Client: The target is an SMI1/KNR4 family protein from Lachnospiraceae: MSIEWKYKIDLVDGAIANVSNKYGVKIPEDLVKLLEKANGATPSKTKFMVKVDEKLLGAILSFNPEEREADSFDTAMMMNFDKNILPFGIDPFGNYICYNVNSGHIVFFDHEENATIDIAENLKDFINMLYE

The starting minibinder is: MIDVEEVLRLARERFADVIEEYADDPEVLFSLAVRDADGEVLVFRFPPGGEPELVPVGEPVRGVLLVEVAVEYRSEDYTFSLRAFRRR

Folding the sequences together gives this model.
């Protein structure tokens, strides 16, 4: 794998089931596989383009309950996203990178503008577009 | 290249009211992100009244349960984002 994940926080047993039950959502299997390697982690490649704008993936959110060592999915869900939008990444400015579970697309949520922008057609493509 | 002295001065000026709001709160940690026109990013962390420390982008904020405040300032040269975290 060309990307390295630093500061991973191992998922606790039942973490995915817990968030699924708590929020009434299903976490897509490809996202679960990413979290098994990268829950709460910082990528070695942080940059991606959205049109002409360079954006950052600062970290993958931690899906553990009561997370204290990383930005968490629980905190991000306080943003009251649409039901089909699952935050899984954050940038240093408090913007979220999200999974649209209806389309499979990855979207950028700008919390200051309260708006989303399409990034990639799927999670694999999103990870592969990251650069140093 | 971001001029660290300049951006810290501007951030202190622009966010003075937010920083002062928490000046006596030992449980608060600020995280300041700055982006210049070329897309370069620096992240700083500091307690109220403390000196900003440069940290790697994506460095976790440990012990955090809540985000108390998130504010942004944009100029021609820089975008600033200040987040205030409360520790338990």
């Amino acid at each position: 794998m060309s990307i390295e994940w630093k500061y991973k926080i191992d998922l606790v047993d039942g973490a995915i089931a817990n968030v699924s039950n708590k929020y009434g959502v299903k976490i897509p299997e490809d996202l679960v596989k990413l979290l098994e390697k990268a829950n709460g982690a910082t990528p070695s490649k942080t940059k991606f383009m959205v049109k002409v704008d360079e954006k950052l993936l600062g970290a993958i959110l931690s899906f553990n309950p009561e997370e204290r060592e990383a930005d968490s999915f629980d905190t991000a869900m306080m943003m009251n996203f649409d039901k089909n939008i699952l935050p899984f990444g954050i940038d240093p400015f408090g913007n979220y990178i999200c999974y649209n579970v209806n389309s499979g697309h990855i979207v950028f949520f700008d919390h200051e503008e309260n708006a989303t922008i399409d990034i990639a057609e799927n999670l694999k493509d999103f990870i592969n577009m990251l650069y140093e | 290249m971001i001029d660290v002295e300049e951006v810290l001065r501007l951030a202190r000026e622009r966010f003075a009211d937010v920083i002062e709001e928490y000046a006596d709160d030992p449980e608060v940690l600020f995280s300041l992100a700055v982006r210049d026109a070329d897309g370069e990013v620096l992240v700083f962390r500091f307690p109220p009244g403390g000196e900003p420390e440069l940290v790697p982008v994506g460095e976790p904020v440990r012990g955090v349960l809540l985000v108390e405040v998130a504010v942004e300032y944009r100029s021609e040269d820089y975008t600033f984002s200040l987040r205030a975290f409360r520790r338990r």

Consultant: Every structure and outcome here is a computed prediction, with no binding measured.

Client: The first round is Val69Arg, at a binder loop position with no steady target contact. Does it disrupt association?

Consultant: No, predicted association is greatly promoted, and this becomes the reference. Arg69 hydrogen-bonds to the backbone of target His111, probably because it reaches farther than valine and offers donors. Elsewhere, binder Arg62 engages target Tyr7 and Ile9.

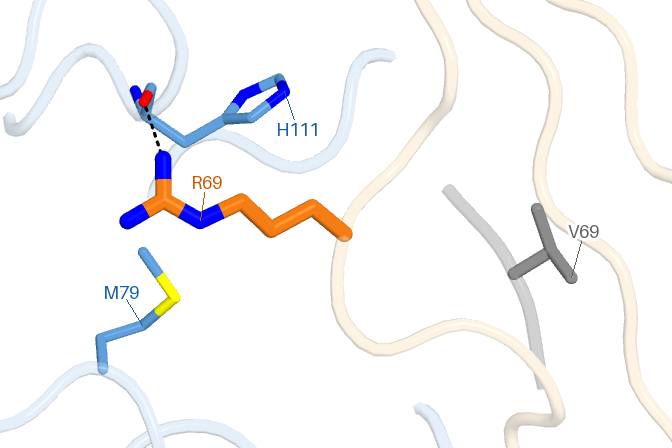
Val69Arg near target Met79 and His111, with the old binder overlaid on the new pose (old side chain gray, new orange, target blue). Dashes in these pictures mark polar contacts in a single prediction; the description keeps to bonds found in a majority of the models.

Client: Next come Val61Leu, Val64Tyr and Ser81Ala. Loop residue Val61 contacts target Ala70 and Asp71; on the strands, Val64 touches target Arg68, and Ser81 packs and hydrogen-bonds with target Phe93. Is this affinity-maturing?

Consultant: Yes, predicted affinity rises sharply, and all three carry forward. Leu61 only grazes target Glu69, Tyr64 makes backbone hydrogen bonds with target Glu69 and Ala70, and Ala81 still rests on Phe93. Better seating against the target loop may explain it, though no replacement is isolated.

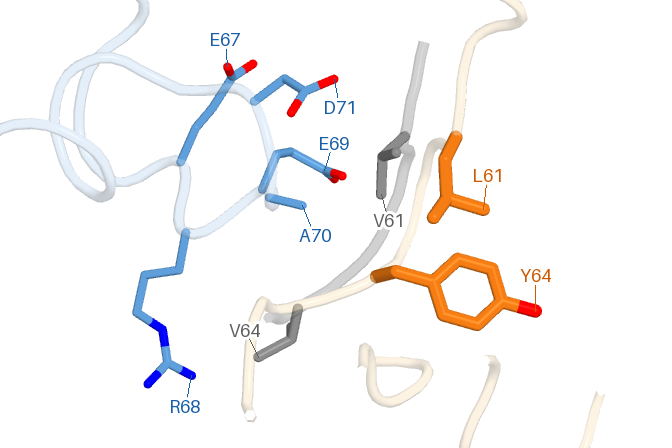
Val64Tyr and Val61Leu beside target residues Glu67 through Asp71.

Client: Binder Glu59, in a loop, just brushes target Tyr7. Is Glu59Lys tighter or looser than the reference?

Consultant: Looser, in the prediction. Lys59 finds no steady partner, while binder Val57 leaves target Leu56 and binder Arg83 loses target Pro92. The local contacts don't explain why.

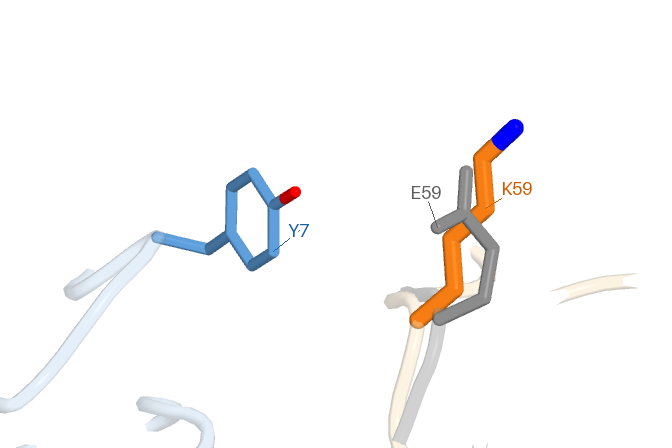
Glu59Lys near target Tyr7.

Client: Take Val41Ala, Tyr64Ala and Glu72Phe, all on strands. Val41 packs against target Leu56 and Phe93, Tyr64 bonds with target Glu69 and Ala70, and Glu72 lies against target Glu112. Does stronger binding result?

Consultant: No, predicted binding weakens greatly, and the binder cannot be placed reliably. Lost hydrophobic packing or crowding by phenylalanine could contribute, but the effects are inseparable.

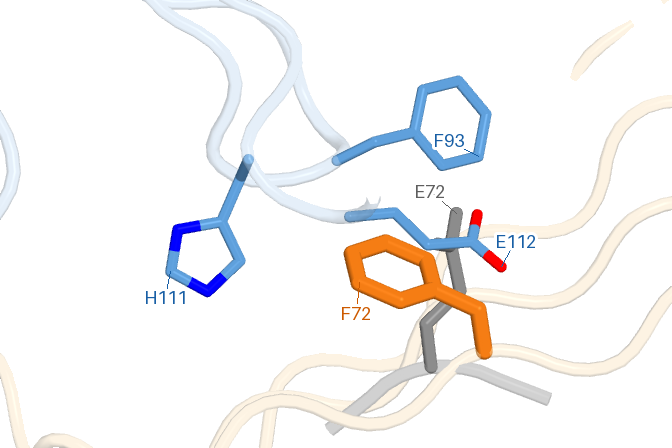
Glu72Phe with target Phe93, His111 and Glu112.

Client: Now Glu53Val, Leu65Gln and Glu72Thr. Loop residue Glu53 has no steady contact, strand residue Leu65 touches target Arg68, and Glu72 faces the like charge of target Glu112. Does this retain, exceed or fall short of the reference's binding?

Consultant: It is predicted to exceed it and becomes the reference. Val53 stays unengaged and Gln65 keeps Arg68. Thr72 hydrogen-bonds to target His111 and packs against Glu112, which gains a salt bridge with binder Arg74. Relieved charge repulsion is plausible, though Thr72 is never tested alone.

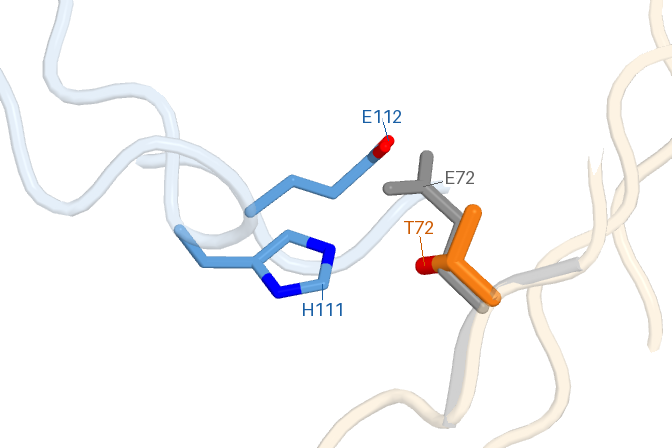
Glu72Thr beside target His111 and Glu112.

Client: Binder Val43 sits on a strand against target Pro92. Does Val43Met give the target a stronger partner?

Consultant: No, a weaker one is predicted. Met43 scarcely reaches Pro92, and binder Arg83 loses its hydrogen bond there. Compact, branched valine probably fits the proline ring better than a long, flexible chain.

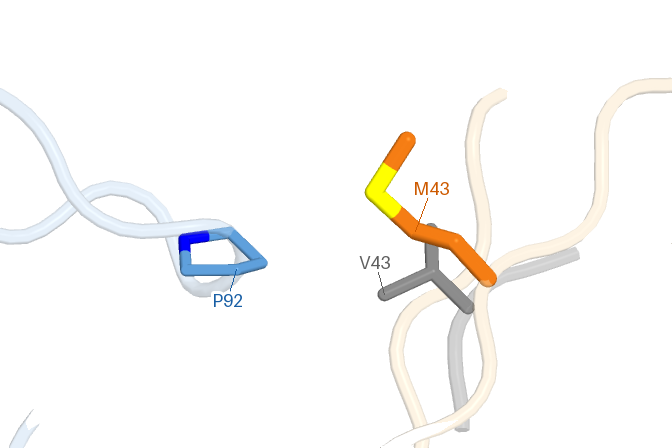
Val43Met beside target Pro92.

Client: Binder Ala81 rests on target Phe93. Does restoring serine, Ala81Ser, disrupt association?

Consultant: No, predicted association is essentially unaffected, so alanine stays. Ser81 keeps the packing and adds a hydrogen bond to the Phe93 backbone, which may merely repay the cost of taking its hydroxyl out of water.

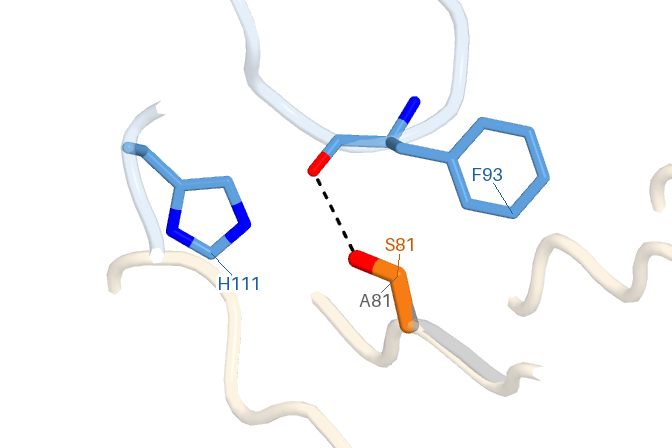
Ala81Ser with target Phe93 and His111.

Client: Consider Leu61Pro, Gln65Arg and Thr72Ser. Leu61 grazes target Glu69, Gln65 lies against target Arg68, and Thr72 contacts target His111 and Glu112. Would this mature affinity?

Consultant: No, predicted affinity erodes badly. Pro61 has no steady contact, Arg65 hardly touches Arg68, and Ser72 bonds to Glu112 instead of His111. Binder Arg62 and Tyr64 also lose contacts. Proline may distort the loop, and the two facing arginines may repel.

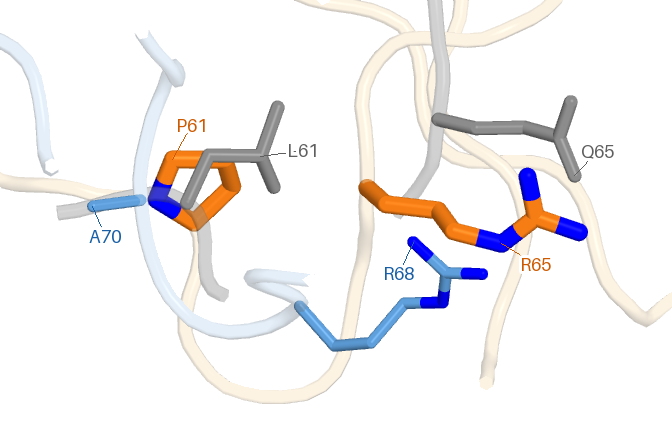
Gln65Arg and Leu61Pro with target Arg68 and Ala70.

Client: Next are Arg35Leu, Arg62Trp and Phe85Tyr. Strand residue Arg35 contacts target Glu54 and Phe93. Loop residue Arg62 bonds to the backbones of target Tyr7 and Gly40 and packs against Ile9. Strand residue Phe85 covers target Ala70. Tighter or looser?

Consultant: Far looser, by prediction, with no dependable binding arrangement. Losing both arginines' hydrogen bonds is a possible cause, but no single replacement can be blamed.

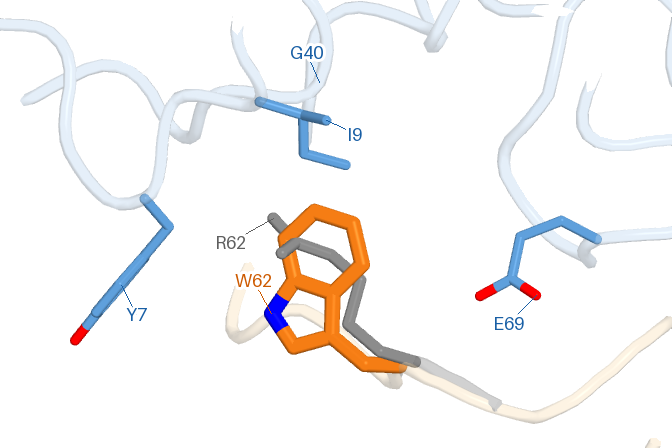
Arg62Trp, overlaid on the earlier design's pose, with target Tyr7, Ile9, Gly40 and Glu69.

Client: Take Arg35Tyr, Gln65Glu and Arg74Ala. Arg35 bonds to target Glu54's backbone and touches Phe93, Gln65 meets target Arg68, and strand residue Arg74 pairs with target Glu112. Does binding strengthen?

Consultant: No, predicted binding weakens greatly. Tyr35 keeps Phe93 but loses Glu54, Ala74 has no steady partner, and Glu65 gains a salt bridge with Arg68. Removing two positive charges and adding a negative one may suit this acidic target poorly.

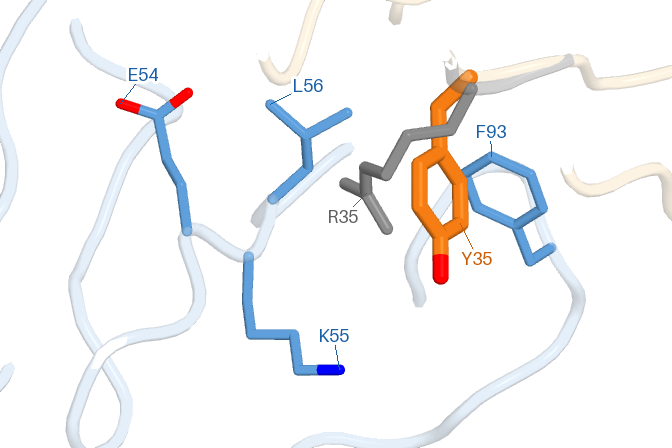
Arg35Tyr with target Glu54, Lys55, Leu56 and Phe93.

Client: Now Ala33Met, Gly58Gln and Phe85Asp. Strand residue Ala33 touches target Pro92 and Phe93, the binder's loop residue Gly58 bonds through its backbone to target Thr42, and Phe85 covers target Ala70. Does this retain, exceed or fall short of the reference?

Consultant: Predicted binding falls short. Met33 keeps both partners, Gln58 bonds to target Pro43's backbone instead, and Asp85 hardly meets Ala70. Binder Val41 and Val43 lose their packing, perhaps because the bulkier methionine props the sheet away.

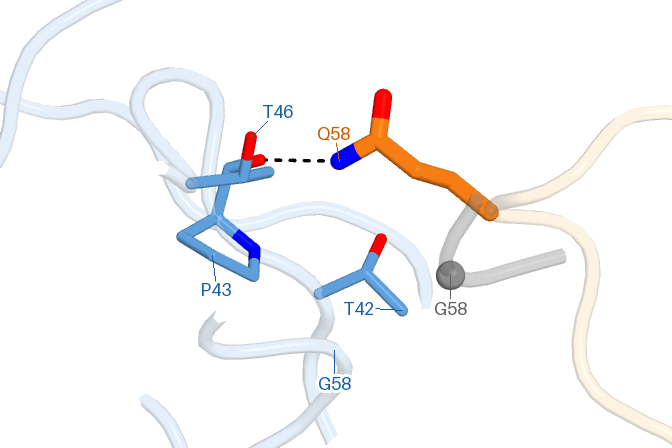
Gly58Gln with target Thr42, Pro43, Thr46 and Gly58.

Client: Binder Arg74 forms a salt bridge with target Glu112. Does Arg74Tyr make a stronger partner?

Consultant: No, a roughly equivalent one is predicted, so arginine stays. Tyr74 only skims Glu112, while binder Thr72 gains a hydrogen bond to it, possibly compensating. The salt bridge looks dispensable, so its loss alone probably doesn't explain the round containing Arg74Ala.

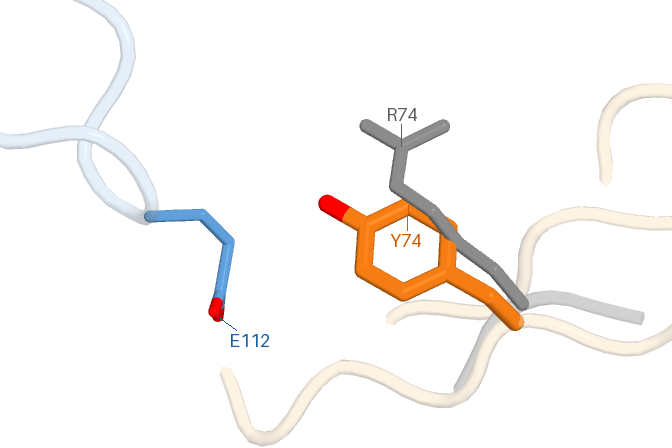
Arg74Tyr beside target Glu112.

Client: Binder Arg62 contacts target Tyr7, Ile9 and Gly40. Does Arg62Gly disrupt association?

Consultant: Yes, predicted association suffers. Gly62 merely brushes target Arg68 and Glu69, and although binder Leu61 gains contacts, Tyr64 loses its backbone pairing. Arginine's reach and hydrogen-bond donors probably anchor this loop, consistent with the round containing Arg62Trp.

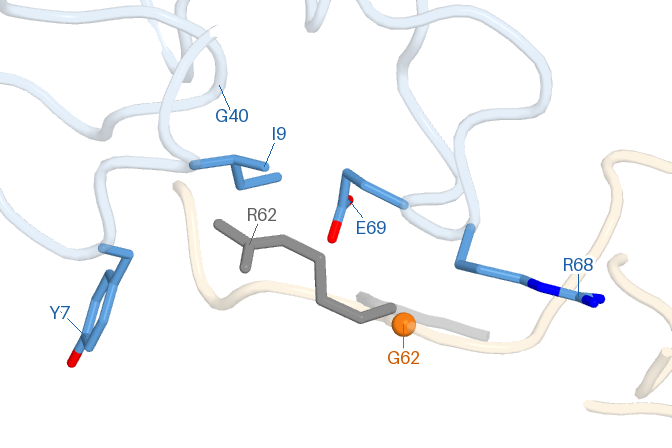
Arg62Gly with target Tyr7, Ile9, Gly40, Arg68 and Glu69.

Client: Consider Pro47Asp, Gly58Pro and Tyr64Ala. Loop residue Pro47 has no steady contact, while binder Gly58 and Tyr64 make backbone bonds to target Thr42 and Ala70, respectively. Is this affinity-maturing?

Consultant: No, predicted affinity erodes. Asp47 remains unengaged, and Ala64 keeps the backbone pairing. Pro58 packs against target Thr42, Thr46 and Gly58 but loses the hydrogen bond. Proline's missing amide hydrogen may matter, though the replacements aren't separated.

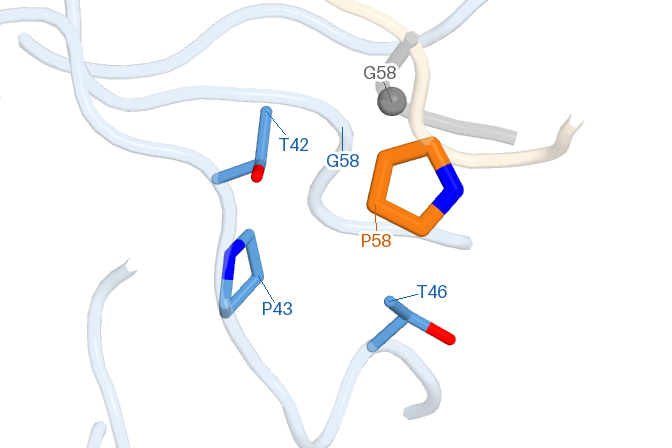
Gly58Pro with target Thr42, Pro43, Thr46 and Gly58.

Client: Next are Val34Ile, Tyr64Glu and Phe85Glu. Strand residue Val34 grazes target Phe93, while Tyr64 and Phe85 both contact target Ala70. Tighter or looser?

Consultant: Much looser, in the prediction, and the binder shifts position. Ile34 still grazes Phe93, Glu64 moves to target Tyr7, and Glu85 has no steady contact. Binder Ala33 and Val43 leave target Pro92. Two new carboxylates may be unwelcome beside the target's acidic loop.

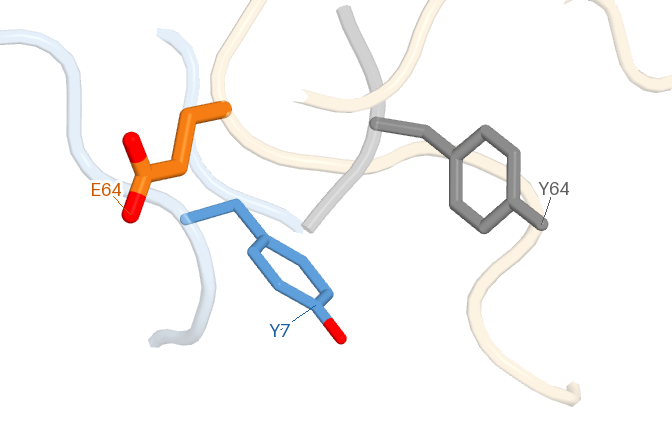
Tyr64Glu near target Tyr7, with the old binder overlaid on the new pose.

Client: Take Val41Ile, Pro60Val and Arg83His. Val41 packs against target Leu56 and Phe93, loop residue Pro60 against target Tyr7, and strand residue Arg83 bonds to target Pro92's backbone. Does stronger binding result?

Consultant: No, predicted binding weakens greatly. Ile41 keeps both partners, Val60 leaves Tyr7, and His83 rests on Phe93 without the Pro92 bond. A looser loop and histidine's shorter reach may both contribute.

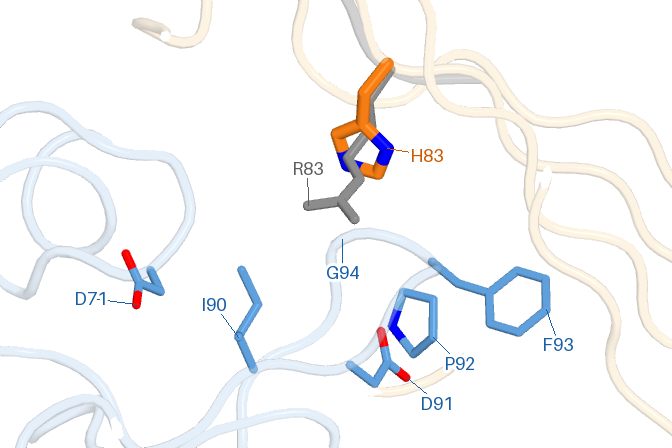
Arg83His with target Asp71 and Ile90 through Gly94.

Client: Which design is best overall, and what does this target want?

Consultant: The round-five design, predicted to bind far better than the start, carries Glu53Val, Val61Leu, Val64Tyr, Leu65Gln, Val69Arg, Glu72Thr and Ser81Ala: MIDVEEVLRLARERFADVIEEYADDPEVLFSLAVRDADGEVLVFRFPPGGEPVLVPVGEPLRGYQLVERAVTYRSEDYTFALRAFRRR

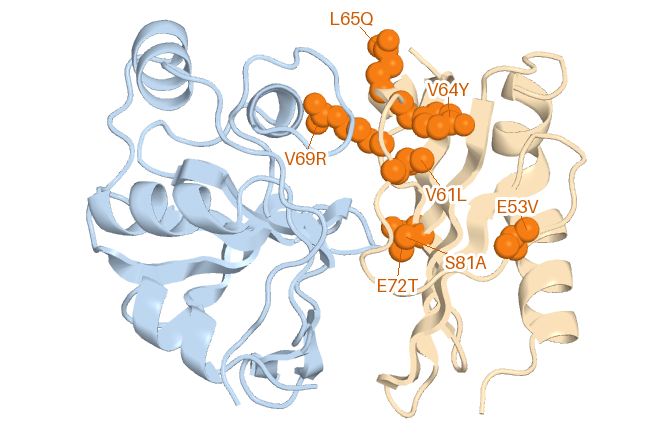
The final complex, target pale blue and binder pale orange, with changed side chains as orange spheres.

Consultant: The predictions favor compact binder side chains over target Leu56, Pro92 and Phe93: Ala33, Val41, Val43, and alanine or serine at 81. They favor arginine at binder position 62, bonding to the target backbone, and at 69, which ends up packed against target Met79.

Grouped replacements give less certain support for binder Arg35 and Arg83 as backbone partners, Gly58 and Pro60 in the loop, aromatic Tyr64 and Phe85 near target Ala70, and neutral Thr72 beside target His111 and Glu112. Binder position 74 accepts arginine or tyrosine.

The predictions disfavor methionine at binder position 43, lysine at 59 and glycine at 62, and more tentatively, new loop prolines or acidic residues near target Ala70.